The target was a DUF4242 domain-containing protein from a Chloroflexota bacterium, possibly just one domain of it, and the binder was a 113-residue nanobody.

Target sequence: MARFMCESYPIGIERNQLAATVDNAREIAAEMRAAGVLVNLLSSTFVPADDALFCVVEAPSDAEVISLGKRSGLQFAHVVEAFDVSTEAQTSRRE

Starting nanobody: QVQLVESGGGLVQPGRSLRLSCAASGYTVSEYLMAWYRQAPGKQRELVASIYTTGKTYYADSVKGRFTISRDNGKNTVYLQMNSLKPEDTAVYYCNVGLEDYWGQGTQVTVSS

The predicted pose of the binder on its target:
Amino acid sequence: MARFMCESYPIGIERNQLAATVDNAREIAAEMRAAGVLVNLLSSTFVPADDALFCVVEAPSDAEVISLGKRSGLQFAHVVEAFDVSTEAQTSRRE
Amino acid sequence: QVQLVESGGGLVQPGRSLRLSCAASGYTVSEYLMAWYRQAPGKQRELVASIYTTGKTYYADSVKGRFTISRDNGKNTVYLQMNSLKPEDTAVYYCNVGLEDYWGQGTQVTVSS
Repeated sequence: MARFMCESYPIGIERNQLAATVDNAREIAAEMRAAGVLVNLLSSTFVPADDALFCVVEAPSDAEVISLGKRSGLQFAHVVEAFDVSTEAQTSRRE
Repeated sequence: QVQLVESGGGLVQPGRSLRLSCAASGYTVSEYLMAWYRQAPGKQRELVASIYTTGKTYYADSVKGRFTISRDNGKNTVYLQMNSLKPEDTAVYYCNVGLEDYWGQGTQVTVSS
């Protein structure tokens, strides 16, 4: 499993629709996992100054990440492998 | 390969209705976010309505309450029911899969008295 930083530039999409699109992406990821495809949408963060949505996705490869983006309408313009950098005593999430 | 064919456009008077159809091949419409966009002359293309894989829908404020997006999975077709049409709705309407930057010919809707 690897983590991917994914960038979207949701042109022509209202902010309230963006939330619905992200919620739909989480539902699609759940359906993919139920079908044996290990893909998780870990976070989504919108940066208004750049009109950019940043998502962290966990998957076996970028192919599953691209499929999630296409099905959900997130349309990831960039998908690159990424790693967490933590300054706390432990990363807080249960793995 | 994706092929999306829009139809159902025409010239109508204000207050009338039209139903647009988008016949899809190469994709199963229930597995993707499907959308209608429109582009008026001299304007940027804008998102009008979306239907998510779950069946949840979204509408631009300018069409909310007047337009309805739906799909028929048996016919692999997406519809846009447009009621109470206004001159401002005049545009070429495009069907879209997954919000991809791929556009066919579209179907012209003209609302004028």

The target's site comprised helical residues (Asn16, Gln17, Ala20, Thr21, Asn24, Glu27 and Lys70 to Ser72) and loop residues (Ile11 to Glu14, Gly73 and Gln75). Numbering runs sequentially along each chain, without an antibody scheme. All structures and binding effects were computed with a model, and none was measured. Each design was compared with the parent sequence, the best so far, beginning with a nanobody that the model could not place confidently.

## Design 1: positions 31 and 52

The binder's Glu31 to Asp (CDR1) was paired with Tyr52 to Phe (CDR2), neither original residue having known contacts. Predicted affinity fell. The complex remained uncertain, so no contact could explain the decline.

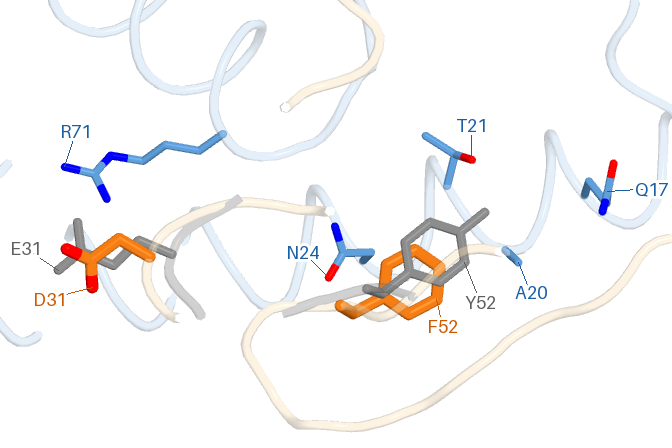
Glu31 to Asp and Tyr52 to Phe with target Ala20, Thr21, Asn24 and Arg71 (old side chains gray, new ones orange, target residues blue). In every panel, a dashed line is a polar contact in that particular model; a bond that most other predictions lack is treated as absent in the text.

## Design 2: positions 50 and 54

Ser50 to Ala and Thr54 to Asp removed two CDR2 hydroxyls with no established partners and added a negative charge. The pair was predicted to impair binding, again without a reliable pose.

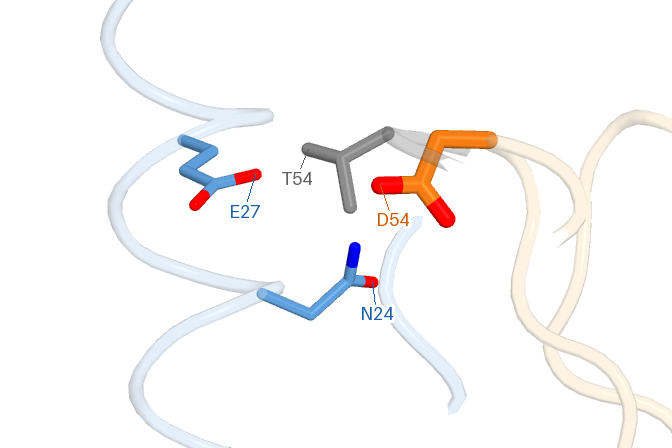
Thr54 to Asp with target Asn24 and Glu27.

## Design 3: position 52

Tyr52 to Phe was tried alone, keeping the ring but deleting its hydroxyl. This design was predicted to bind more weakly. With neither version securely docked, the cause was unclear.

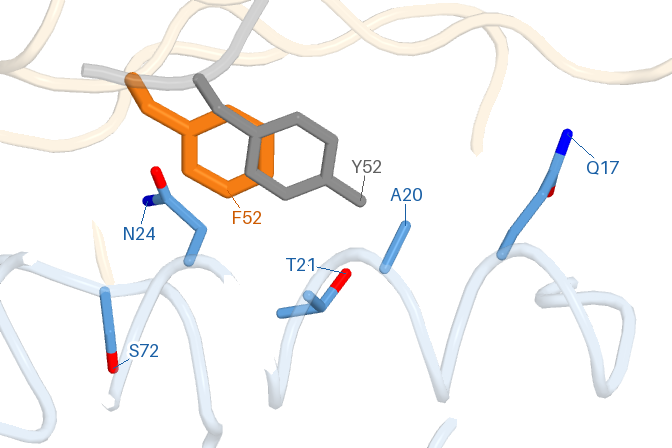
Tyr52 to Phe with target Ala20, Thr21 and Asn24.

## Design 4: position 27

The binder's Tyr27 to Arg exchanged a CDR1 aromatic of unknown role for a flexible cation. Predicted affinity decreased, and no trustworthy interface emerged to interpret.

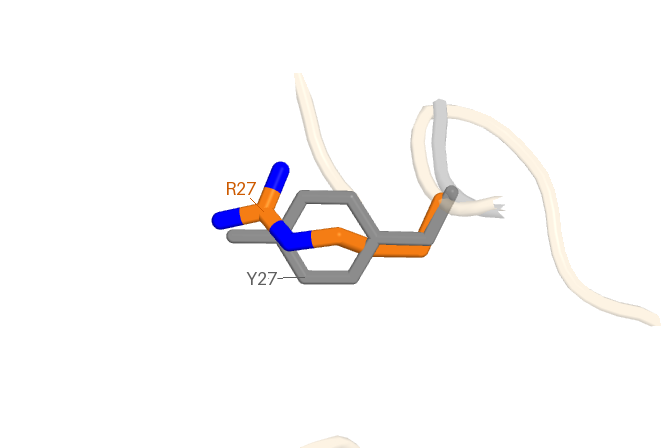
Tyr27 to Arg, with no target residue close enough to be drawn.

## Design 5: positions 32 and 58

Two tyrosines without assigned contacts changed: Tyr32 to Asn in CDR1 and Tyr58 to Phe in CDR2. Weaker binding was predicted, and the nanobody's placement stayed unresolved.

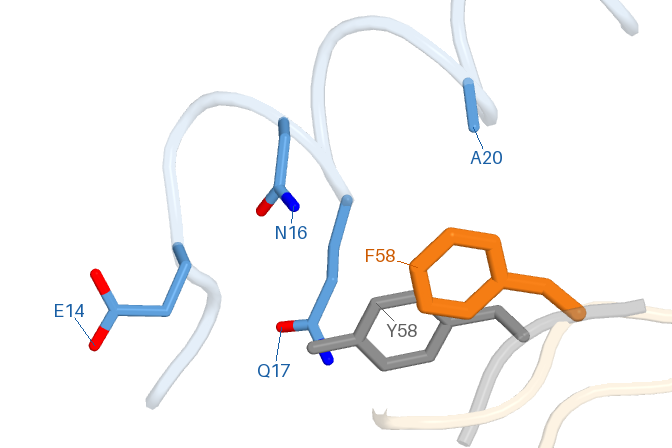
Tyr58 to Phe with target Asn16, Gln17 and Ala20.

## Design 6: positions 98 and 100

In CDR3, whose contacts were also unknown, Gly98 to Asn accompanied Glu100 to Tyr. Predicted affinity fell, with no dependable structure to implicate either substitution.

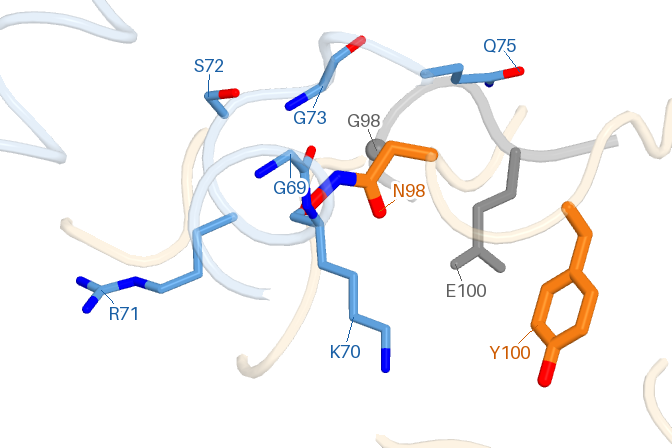
Gly98 to Asn and Glu100 to Tyr with target Lys70, Gly73 and Gln75.

## Design 7: position 98

Gly98 to Pro replaced the most flexible residue with the most constrained. It was predicted to impair binding. Proline restricts the backbone and lacks an amide hydrogen, but the uncertain pose left either explanation speculative.

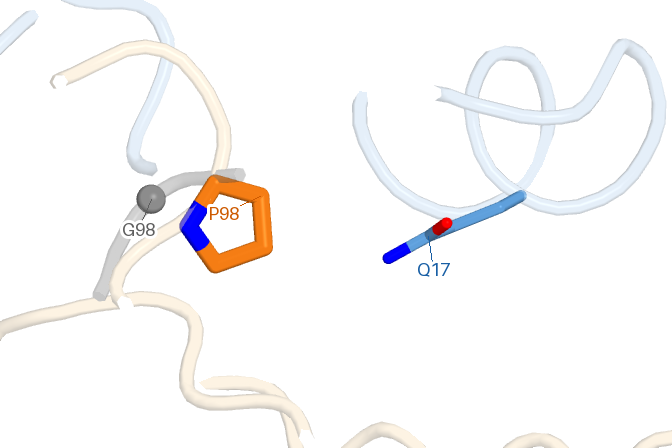
Gly98 to Pro with target Gln17.

## Design 8: positions 54 and 58

Thr54 to Asn and Tyr58 to Ser altered two CDR2 residues that still had no defined partners. Predicted affinity rose sharply, and this became the parent sequence.

A confident pose appeared, with the binder's Asn54 hydrogen-bonded to target Glu27 and Ser58 just grazing target Gln17 and Ala20. An amide can donate a hydrogen bond to a carboxylate, and removing a bulky ring may have let CDR2 approach the helix. Neither substitution was tested alone, so their shares were unknown.

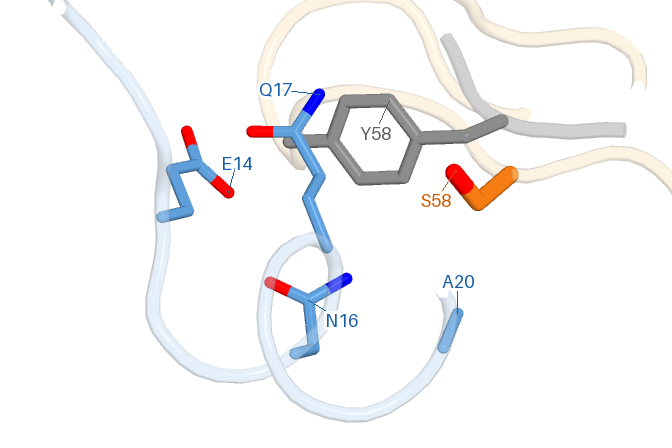
Tyr58 to Ser with target Asn16, Gln17 and Ala20.

## Design 9: positions 52 and 98

Tyr52 to Arg was combined with Gly98 to Asn. The binder's Tyr52 had packed against target Ala20, Thr21 and Asn24 and hydrogen-bonded to Thr21, while Gly98 made a backbone hydrogen bond to target Gln75.

The design was predicted to bind far more weakly, and the pose became unreliable. A charged chain may be a poor substitute for a flat ring on this uncharged patch, although Asn98 could also have contributed.

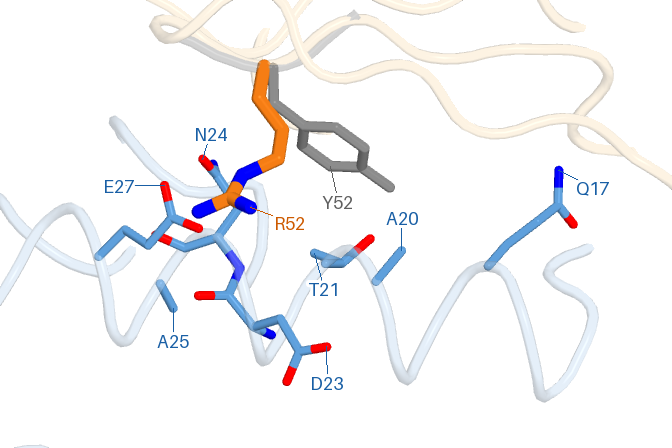
Tyr52 to Arg with target Ala20, Thr21 and Asn24.

## Design 10: position 100

Glu100 to Ser shortened a CDR3 side chain that had rested against target Gln75. Predicted affinity increased, and Ser100 was carried forward.

The serine hardly reached Gln75, so added contact did not explain the gain. Perhaps the glutamate had paid a penalty for partly burying its charge without a positive partner.

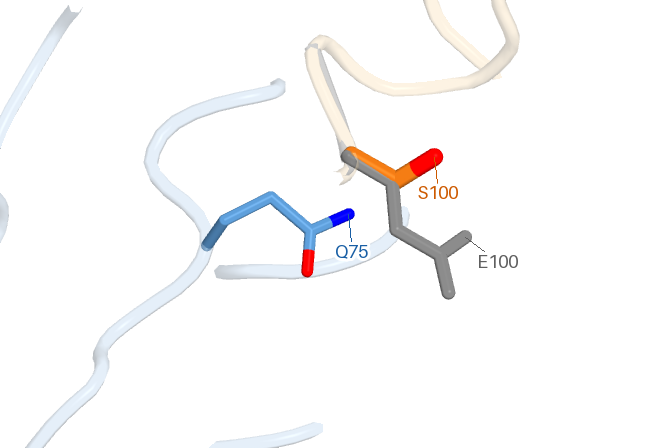
Glu100 to Ser with target Gln75.

## Design 11: positions 32 and 52

Tyr32 to Arg and Tyr52 to Ala replaced two binder rings, the first packed against target Lys70 and Arg71, the second against Ala20, Thr21 and Asn24. Predicted affinity fell steeply.

No confident pose survived. Arg32 may have been repelled by the two basic residues, and alanine was probably too small to cover the helix; either could have been responsible.

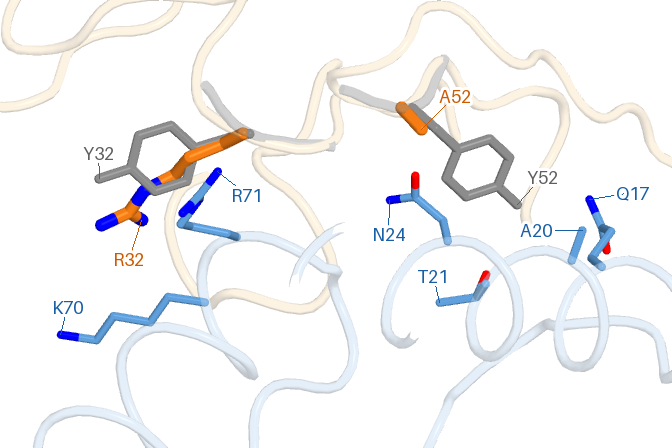
Tyr32 to Arg and Tyr52 to Ala with target Ala20, Thr21, Asn24, Lys70 and Arg71.

## Design 12: position 31

Glu31 to Tyr changed a CDR1 residue that only brushed target Arg71. Predicted affinity was essentially unchanged, and the parent sequence stayed.

Tyr31 packed against Arg71 and formed a backbone hydrogen bond with it. Losing the attraction between opposite charges may have offset these new contacts.

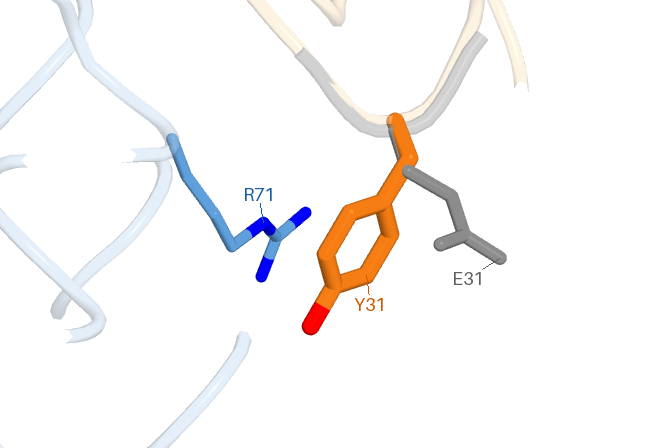
Glu31 to Tyr with target Arg71.

## Design 13: position 99

Leu99 to Phe enlarged the CDR3 residue lying against target Gly73. This was predicted to impair binding severely.

Phe99 made only marginal contact with target Gln75. Elsewhere, the binder lost Tyr32's packing on Lys70, Leu33's backbone hydrogen bond with Arg71 and Lys56's salt bridge with Glu27. A glycine lets its neighbor sit close to the backbone, and the rigid ring probably could not fit there without shifting the nanobody.

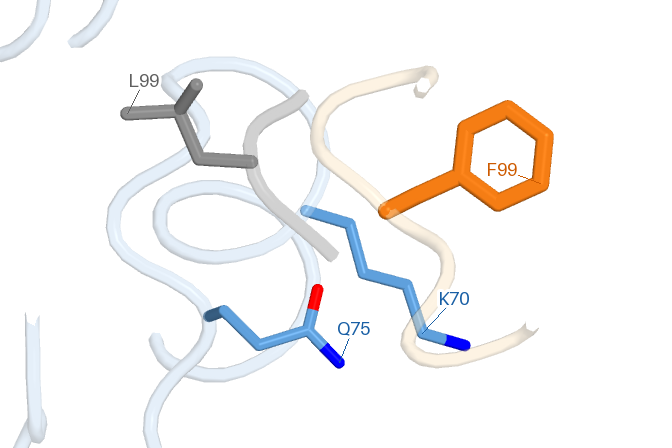
Leu99 to Phe with target Lys70 and Gln75.

## Design 14: positions 52 and 98

Tyr52 to Phe returned, now with Gly98 to Glu. The tyrosine had covered target Ala20, Thr21 and Asn24 and hydrogen-bonded to Thr21; the glycine's backbone had bonded to target Gln75. Much tighter binding was predicted, making this the new parent sequence.

Phe52 kept the packing without the hydrogen bond. Glu98 retained the Gln75 bond and added packing and a salt bridge with target Lys70. Meanwhile, binder Tyr32 lost its packing on Lys70, and Leu33 its contacts with Arg71 and Ser72. The new charge pair was a plausible source of the gain, especially as Phe52 alone had fared worse in design 3. That parent lacked a reliable pose, however, so the credit could not be divided.

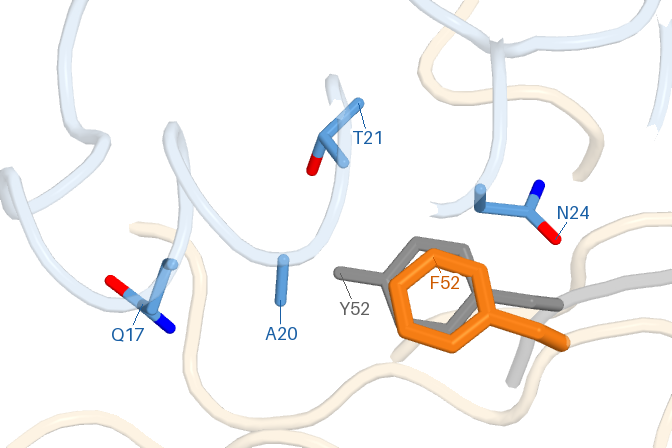
Tyr52 to Phe with target Ala20, Thr21 and Asn24.

## Design 15: positions 59 and 99

Tyr59 to Lys in CDR2 was paired with Leu99 to Phe. The binder's Tyr59 had a backbone hydrogen bond to target Asn16, and Leu99 sat on target Gly73. Predicted affinity decreased markedly.

Lys59 preserved its bond, while Phe99 packed on Gln75 instead, and binder Glu98 lost both its Lys70 salt bridge and its Gln75 bond. Near target Glu14, binder Asp61 gained packing and Glu46 no longer made a close like-charge approach, evidently insufficient compensation. Given design 13, the phenylalanine was the likelier cause.

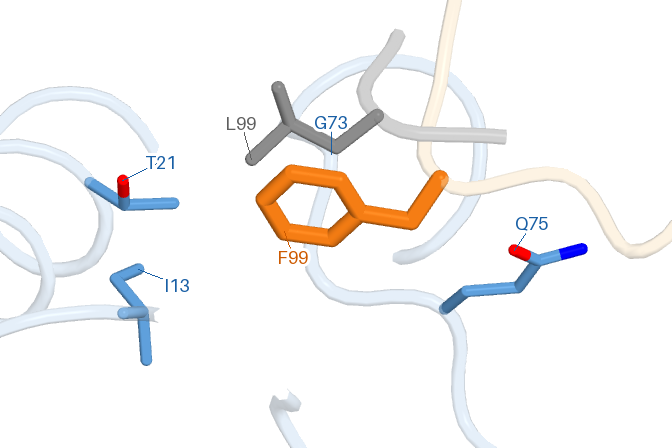
Leu99 to Phe with target Gly73 and Gln75.

## Design 16: position 52

Phe52 to His put a smaller, polar ring in place of the one covering target Ala20, Thr21 and Asn24. The design was predicted to bind much more weakly and could no longer be docked confidently. This single substitution suggested that the patch needs the broader, more hydrophobic face that phenylalanine and tyrosine share.

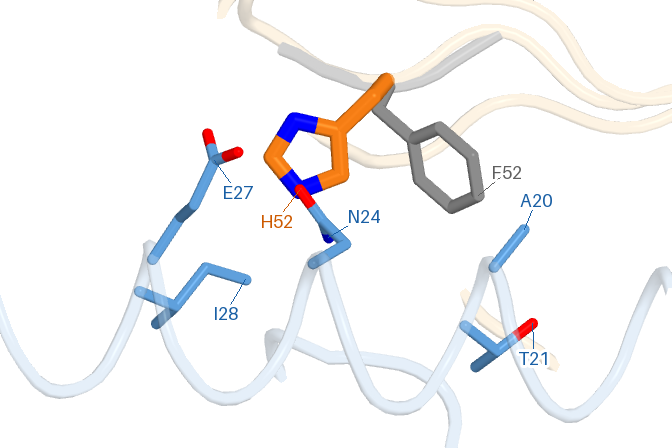
Phe52 to His with target Ala20, Thr21 and Asn24.

## Design 17: positions 52 and 98

Phe52 to Thr removed that same ring, while Glu98 to Asp shortened the residue bonded to target Lys70 and Gln75. A large fall in predicted affinity followed, and the pose was lost. Threonine probably covered too little of the helix, and aspartate may have fallen short of Lys70, but the effects were not separated.

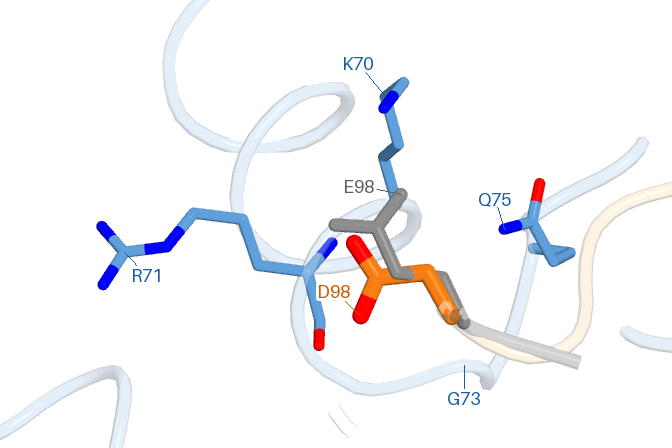
Glu98 to Asp with target Lys70, Gly73 and Gln75.

## What the target wants

Design 14 was the best overall, predicted to bind far more tightly than the start. It carried Tyr52 to Phe, Thr54 to Asn, Tyr58 to Ser, Gly98 to Glu and Glu100 to Ser.

Final nanobody: QVQLVESGGGLVQPGRSLRLSCAASGYTVSEYLMAWYRQAPGKQRELVASIFTNGKTSYADSVKGRFTISRDNGKNTVYLQMNSLKPEDTAVYYCNVELSDYWGQGTQVTVSS

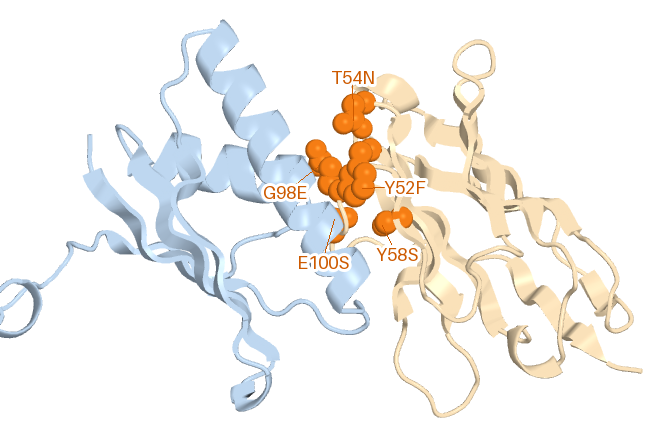
The final complex, with the target pale blue, the binder pale orange and side chains differing from the start as orange spheres.

In CDR2, the predictions favored a six-membered aromatic ring at 52 against target Ala20, Thr21 and Asn24, with Asn54 and Lys56 meeting target Glu27 and a small residue at 58. In CDR3, they favored glutamate at 98 beside target Lys70, leucine at 99 on Gly73 and a small, neutral residue at 100. Support for the choices at 54, 58 and 98 came only from paired substitutions.

The binder's Gln44 and Leu47 extended the modelled interface to target Ile11 through Ile13 and Gln17, and Tyr59 made a backbone bond to Asn16. Binder Glu46 and Asp61 remained near the like-charged target Glu14, a possible weakness that was never tested directly.

The predictions argued against phenylalanine at 99 and against small, polar or charged replacements for the ring at 52. Extra contacts alone, as at 31, did not ensure higher predicted affinity.